# A minibinder for ribosomal-protein-alanine N-acetyltransferase

Our target was ribosomal-protein-alanine N-acetyltransferase from Aidingimonas.

Target sequence: MADIDFYRLDASWQAALLDADRRTSDSPWSIGQWAAVMADPQTVIWGAADDQGNSLVAFAVLARLPFEAELQRIGVIPQCRRQGIAYRLLDVLMREAKGWQSERVLLEVRAGNRPARRLYQQFGFVEEGCRPGYYPPERRETGGRGQREDAILMSRRP

Starting binder: MLSKETKDYLKYQLFKRQKAAHSIARKLARIKGLDEEELSSFIDDFFGDVRLELFGNDTTDFRQ

Co-folded model of the target and the binder:
Amino acid sequence: MADIDFYRLDASWQAALLDADRRTSDSPWSIGQWAAVMADPQTVIWGAADDQGNSLVAFAVLARLPFEAELQRIGVIPQCRRQGIAYRLLDVLMREAKGWQSERVLLEVRAGNRPARRLYQQFGFVEEGCRPGYYPPERRETGGRGQREDAILMSRRP
Amino acid sequence: MLSKETKDYLKYQLFKRQKAAHSIARKLARIKGLDEEELSSFIDDFFGDVRLELFGNDTTDFRQ
Repeated sequence: MADIDFYRLDASWQAALLDADRRTSDSPWSIGQWAAVMADPQTVIWGAADDQGNSLVAFAVLARLPFEAELQRIGVIPQCRRQGIAYRLLDVLMREAKGWQSERVLLEVRAGNRPARRLYQQFGFVEEGCRPGYYPPERRETGGRGQREDAILMSRRP
Repeated sequence: MLSKETKDYLKYQLFKRQKAAHSIARKLARIKGLDEEELSSFIDDFFGDVRLELFGNDTTDFRQ
């Protein structure tokens, strides 16, 4: 595995974040949403750049709540997946949450996203509950009547 | 008419408040032995009404 360093990203990375988000998700955050997150002092963004420092290969957003921290987004570009990068990024986020004295780190994931759920379980997250019908249907043709999908709530100690 | 930028800002601010309220509710439920699901539903109902007035039903899928 290449020796990859993780950095706390500031607003100068907005374009790279938008690009990486579009490459990792069918529902990327808008330019306004990224701007708001980057301006929020209770939210941190961590990421890893490619060899030239121009693009991101991975990123994550962690938000500080009154008693917990919440993982709100995580992405690894397709070409870099299955190389342990997500695990290392999650480890960085746990250190952040520990520094905040967060009681737990929380996340929500689609019930049907088995690869992500397995990753989180292997990293030590445990299932704590379910929000029925939380997610809108996956973006595909449904004739305007998609099936909503449950969110699985998971947590662990930082 | 509100701009997209203004709507995105308000949507983010409401989202943050909702998440903070859930954090407080979870703590309260643990301390007082209250039903966490009932508290969470109360919060979602409250923020849902305001959310419908300010922006659409957008739920960002959290994907890995």

Every structure and binding change I describe was predicted by computation, and none was observed in an experiment.

## The first helix and the tail

We began with S23V+F62H. In the binder's first helix, S23 lay against target L65 and P66 and hydrogen-bonded to E68 and the F67 backbone. F62, in the binder's C-terminal tail, only grazed the target. Predicted binding was essentially unchanged, so the starting design remained the incumbent. V23 touched target F67 and E68 without those bonds, while in a shifted pose H62 reached W29 and Q33. Gains in the tail may have offset losses along the helix.

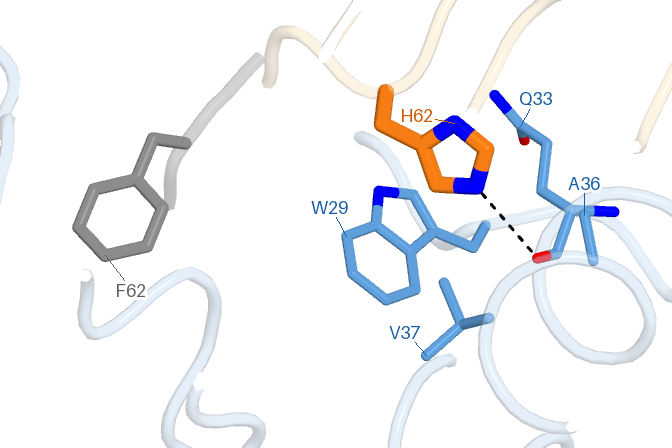
F62H near target W29, Q33, A36 and V37, with the old binder laid onto the new pose; in close-ups the old side chain is gray, the new one orange and the target's residues blue. In every panel, a dashed line is a polar contact in that particular model; the description keeps to bonds found in a majority of the models.

Round 2 was K27V+T59V. Binder K27 rested on target F67 and formed a salt bridge with E103, whereas T59 had no lasting contact. The pair was predicted to be tolerated, and the incumbent stayed. Valine 27 kept F67 and valine 59 found no partner, which suggests the E103 bridge was dispensable here.

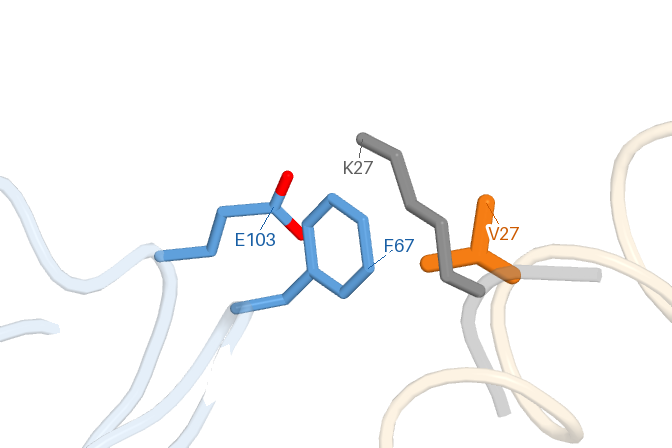
K27V beside target F67 and E103.

Next came K19E+F62Q. The binder's K19 formed salt bridges with E70 and E108 on the target's strands, and F62 was barely engaged. You might expect a charge reversal to matter, yet predicted binding was about the same, and the pair was not kept. E19 lay against target L65 and E70, close to two like charges, and Q62 held nothing steadily. The pose moved, but the contacts don't explain this tolerance.

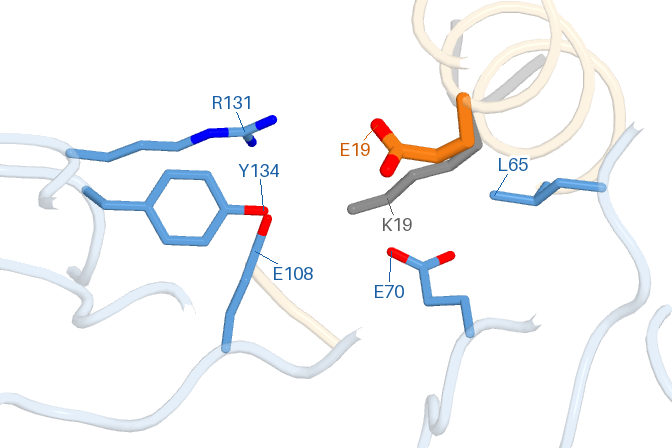
K19E among target L65, E70, E108, R131 and Y134.

Round 4, D61G+R63W, concerned only the tail, where D61 had no regular partner and R63 paired with target D26. In the predictions it scored level with the incumbent, which we retained. The binder shifted, G61 stayed free, and W63 settled against target W29. An aromatic contact may have been a roughly even trade for the salt bridge.

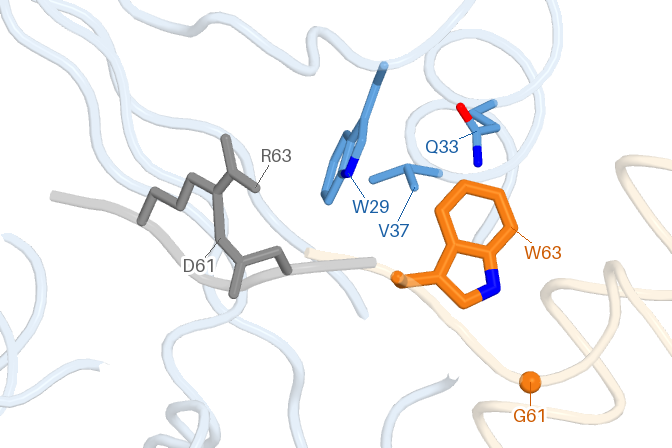
D61G+R63W near target W29, Q33 and V37, with the old binder laid onto the new pose.

## The two ends of the binder

In round 5 we tried D8W+D58S. Early in the first helix, D8 hydrogen-bonded to target S30 and touched G32, while D58 in the tail had no steady contact. Predicted affinity was lower, and we dropped the pair. W8 leaned on target Q33, and S58 touched S27 and made backbone hydrogen bonds to W29 and R73. Perhaps losing the small polar residue at position 8, along with binder F15's contact with target Q72, outweighed those additions.

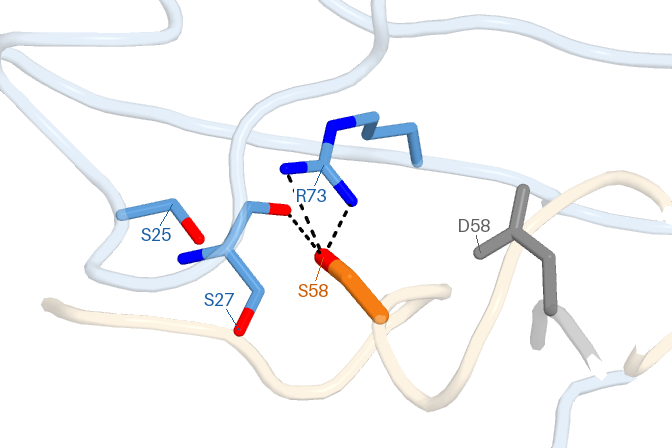
D58S near target S25, S27 and R73, with the old binder laid onto the new pose.

Then came Y12F+K27L. Binder Y12 covered target A36, V37 and D40, hydrogen-bonding to D40, and K27 met F67 and E103. This combination was predicted to be damaging and was discarded. Both replacements kept their packing but lost their polar bonds, and the pose shifted. Since valine had been tolerated at 27, I suspect the missing tyrosine hydroxyl, although neither change was tested alone.

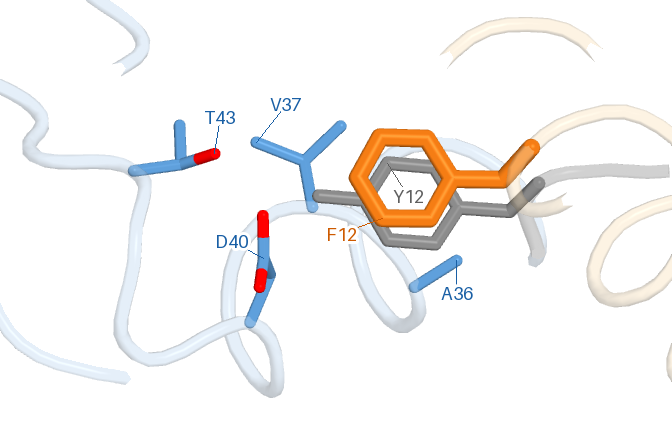
Y12F beside target A36, V37, D40 and T43.

Round 7 combined K19R+T60P. K19, you'll recall, bridged to target E70 and E108, and the tail's T60 only brushed Q33 and R73. Predicted affinity increased greatly, and this design became the incumbent. R19 kept both bridges and added packing on target L65, despite nearby R131, while P60 scarcely touched Y134. In the new pose, binder Y12 hydrogen-bonded to target Q72 instead of D40, and binder F62 and Q64 were both well engaged. Arginine's broad charged group may suit the two glutamates, and proline may have steadied the tail by restricting its backbone. We cannot divide the credit.

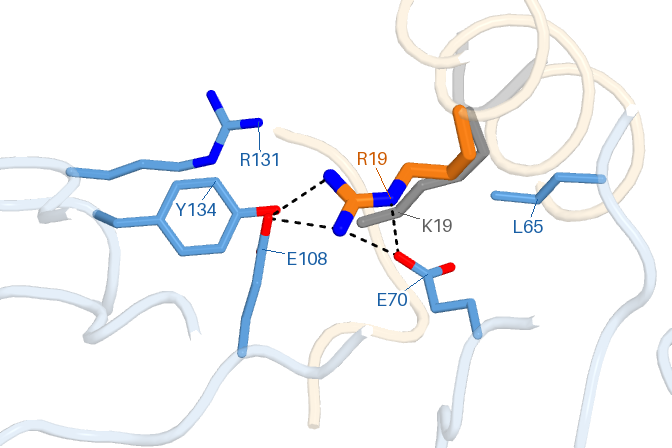
K19R among target L65, E70, E108, R131 and Y134.

From that design we made F62L+Q64H. Binder F62 now sat on target W29, Q33 and V37, and Q64 touched Q72 and hydrogen-bonded to Y120 and the L71 backbone. Predicted binding was reduced, so the incumbent stood. L62 made only glancing contact, and H64 exchanged the glutamine's interactions for a backbone bond to target W29. The tail probably needed at least one of the two original side chains.

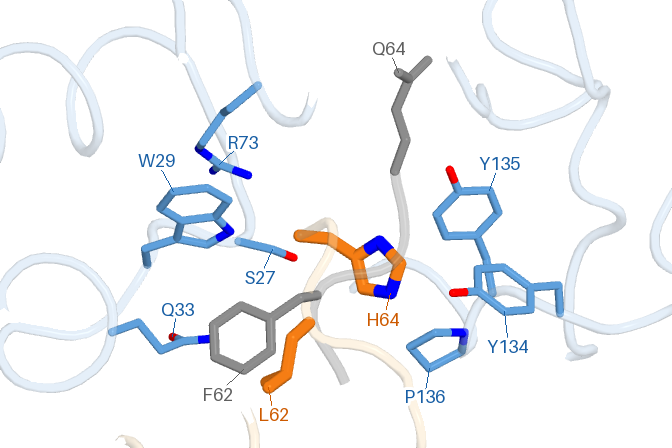
F62L+Q64H near target W29, Q33, R73 and Y134, with the old binder laid onto the new pose.

## The helix around target D40

Round 9 was K16M+A29S, both in the first helix. K16 formed a salt bridge with target D40 and touched A63, and binder A29 had no persistent contact. The pair was predicted to be advantageous, and it became the new incumbent. M16 kept A63 without the bridge, S29 stayed clear of the target, and binder D8 gained a hydrogen bond to the target's Q33 backbone. A flexible, uncharged chain may fit beside that alanine better than lysine, which is costly to strip of water, though an indirect contribution from S29 remains possible.

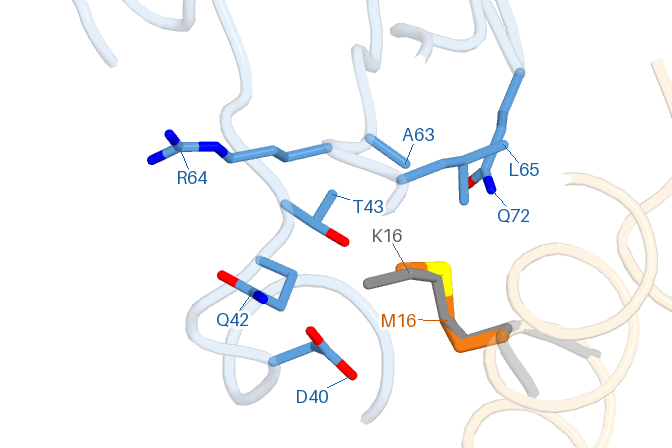
K16M near target D40, Q42, A63 and L65.

We followed with Y9A+Y12R. Binder Y9 just skimmed target A36, while Y12 lay across A36, V37, D40 and Q72 and hydrogen-bonded to T43 and Q72. Predicted affinity hardly moved, and we kept the incumbent. A9 remained marginal. R12 preserved both hydrogen bonds and most of the packing, and added a salt bridge to target D40. Like tyrosine, arginine offers a long body with a polar tip, which may be what this site needed.

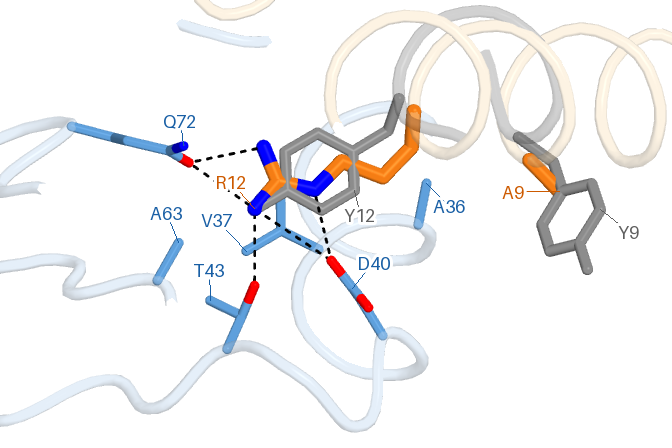
Y9A+Y12R near target A36, V37, D40, T43 and Q72.

Round 11 paired the same change differently, as Y12R+H22Y. Y12 had the contacts I just described, and binder H22 had no stable partner. This too was predicted to be tolerated, without displacing the incumbent. R12 again bonded to target D40, T43 and Q72, and Y22 reached R131. The binder's D8 and Q13 each lost a hydrogen bond, possibly cancelling those gains.

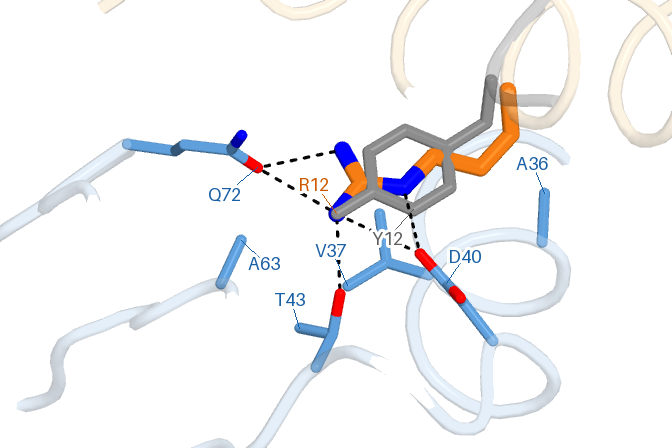
Y12R near target A36, V37, D40, T43 and Q72.

With Y12R+L28V, the tyrosine spanning target A36 to Q72 was replaced alongside a helix leucine that made no steady target contact. Predicted binding was unchanged, and so was the incumbent. R12 repeated its bonds and V28 touched nothing consistently. Across these pairings, arginine looked like a workable substitute whose salt bridge brought no net benefit.

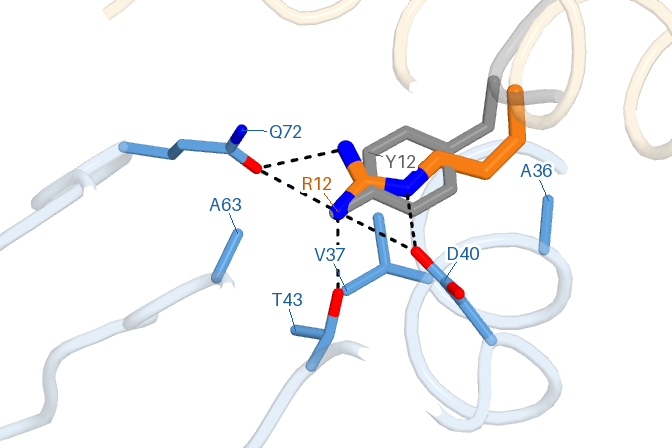
Y12R beside target D40, T43, A63 and Q72.

Round 13 tested Q13I+M16R. Binder Q13 hydrogen-bonded to target D40, and M16 rested on A63. Predicted affinity decreased, and we set the pair aside. I13 had no steady contact, while R16 bridged to target D40 and bonded to the R64 backbone, and binder Y12 lost its bond to Q72. As with lysine, a positive charge at 16 appeared in the less favored design, but removing Q13's amide could also account for the drop.

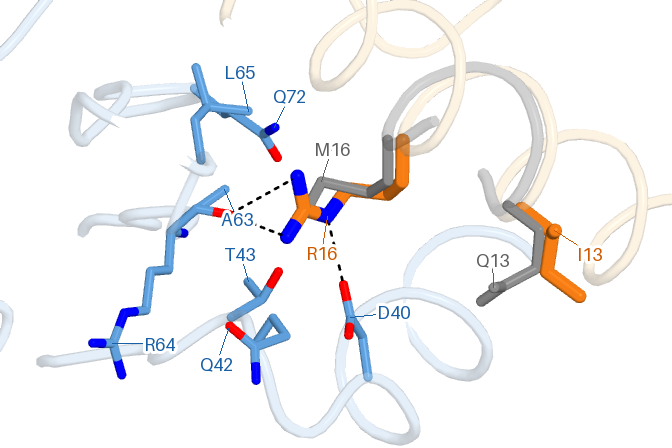
Q13I+M16R near target D40, Q42, A63 and R64.

## The target's E68 loop and the tail's contacts

Our next pair was F15L+R26K. In the binder's helix, F15 by now barely reached target E70 and Q72, while R26 formed a salt bridge with E68, close to the like charge of R104. The design scored about even with the incumbent in the predictions and was not adopted. L15 remained peripheral, and K26 only grazed target E68 and E128. Apparently that bridge could be spared, perhaps because the repulsion from R104 went with it.

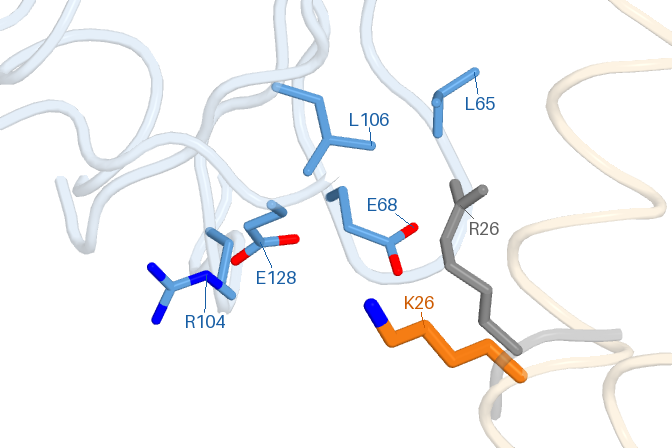
R26K among target L65, E68, R104, L106 and E128.

Round 15 took us back to the tail with F62E+R63Q. F62 sat on target W29, Q33 and V37, and R63 lay along Y134 and Y135, bonding to the Y134 backbone. Predicted affinity was lower, leaving the incumbent in place. Neither replacement kept a steady contact. Glutamate is a poor match for tryptophan and valine, and glutamine lacks arginine's reach, so the tail probably lost much of its grip.

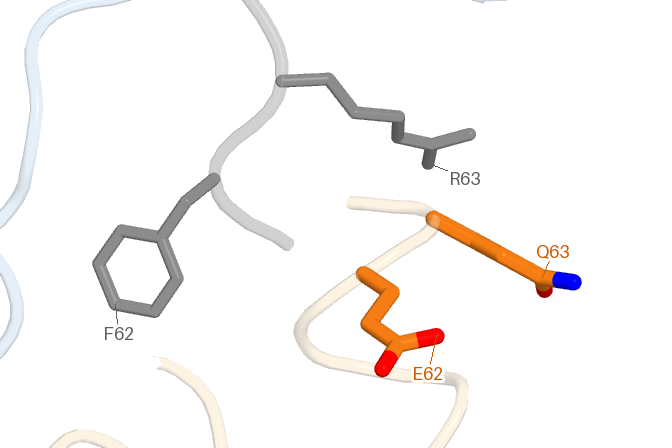
F62E+R63Q, with the old binder laid onto the new pose and no target residue close enough to be drawn.

Then we tried R26E+Q64L. Binder R26 paired with target E68, and Q64 touched Q72 and R73 and hydrogen-bonded to Y120. Predicted binding was sharply reduced, and the pair was rejected. E26 gained a bridge to target R104 but faced E68's negative charge, while L64 retained only Q72. Repulsion at 26 could cost more than the mere loss of a bridge seen with lysine, and leucine cannot replace glutamine's side-chain hydrogen bond. Either or both may have mattered.

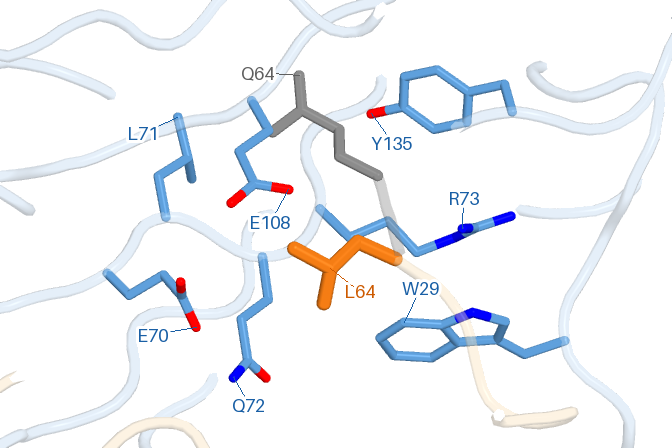
Q64L among target W29, L71, Q72, R73 and Y135.

Round 17 was R30L+F62H. Binder R30 only fleetingly met target E103, and F62 covered W29, Q33 and V37. The changes were predicted to be damaging and were not carried forward. L30 had no lasting contact, and H62 kept target W29 and Q33 but missed V37. Histidine had been tolerated in round 1, when F62 was barely engaged. Here, its smaller, more polar ring may have been a poor replacement for a well-seated phenylalanine.

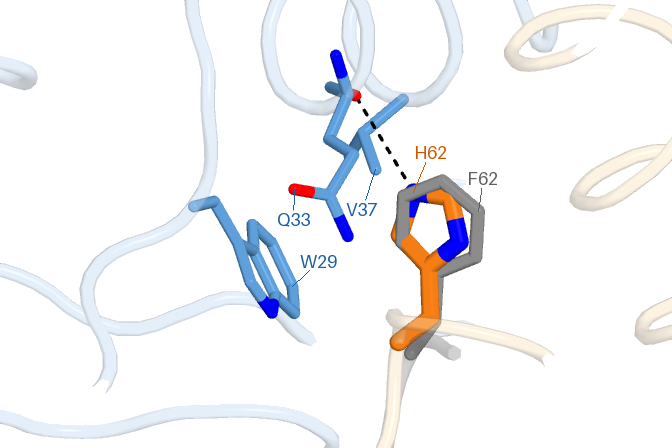
F62H beside target W29, Q33 and V37.

In round 18 we made M16F+Q64E. Binder M16 touched target A63, and Q64 held Q72, R73 and Y120. Predicted affinity fell below the incumbent's, and we did not keep the pair. F16 spread across target Q42, A63, R64 and L65, while E64 moved to P136 and a salt bridge with R148. Leaving the glutamine's site may have outweighed the broader packing, though the bulky ring could itself have been unfavorable.

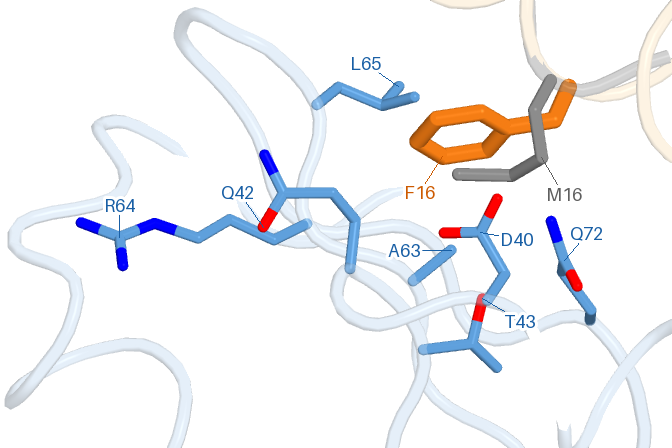
M16F near target Q42, A63, R64 and L65.

## What this target wants

The best design was the one from round 9, carrying K16M+K19R+A29S+T60P. Its predicted affinity was much higher than the starting binder's, and its interface was modelled with confidence.

Final binder: MLSKETKDYLKYQLFMRQRAAHSIARKLSRIKGLDEEELSSFIDDFFGDVRLELFGNDTPDFRQ

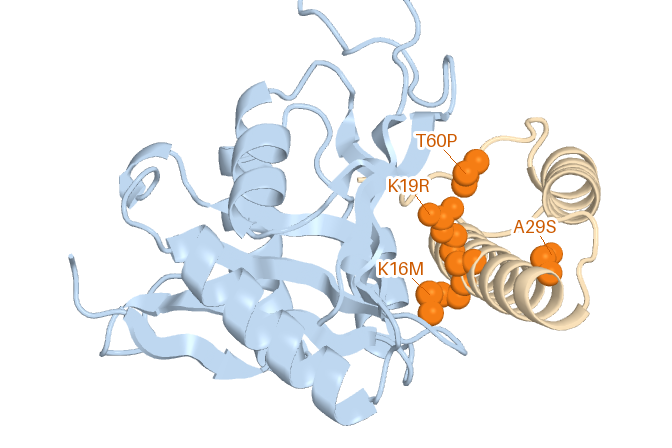
The whole final complex, with the target pale blue, the binder pale orange and the side chains that differ from the start as orange spheres.

So what did the predictions favor? Along the binder's first helix, they favored a large side chain with a polar tip at 12, tyrosine or arginine, lying on target A36 and V37 and bonding to T43 and Q72. They favored methionine at 16 against target A63, and arginine at 19 facing E70 and E108, although each arrived with a second change. Binder D8, Q13 and S23 supplied further hydrogen bonds, and R26, K27 and D44 supplied salt bridges, of which those at 26 and 27 seemed dispensable.

In the tail, the predictions favored proline at 60, followed by phenylalanine at 62 on target W29 and V37, arginine at 63 along Y134 and Y135, and glutamine at 64 reaching Y120. Once that tail was seated, every pair that replaced F62 or Q64 reduced predicted binding.

Bearing in mind that all changes came in pairs, the predictions argued against disturbing those tail residues, and more tentatively against tryptophan at 8, phenylalanine at 12, a positive charge at 16, or glutamate at 26 beside target E68. An added salt bridge was never a guarantee of higher predicted affinity.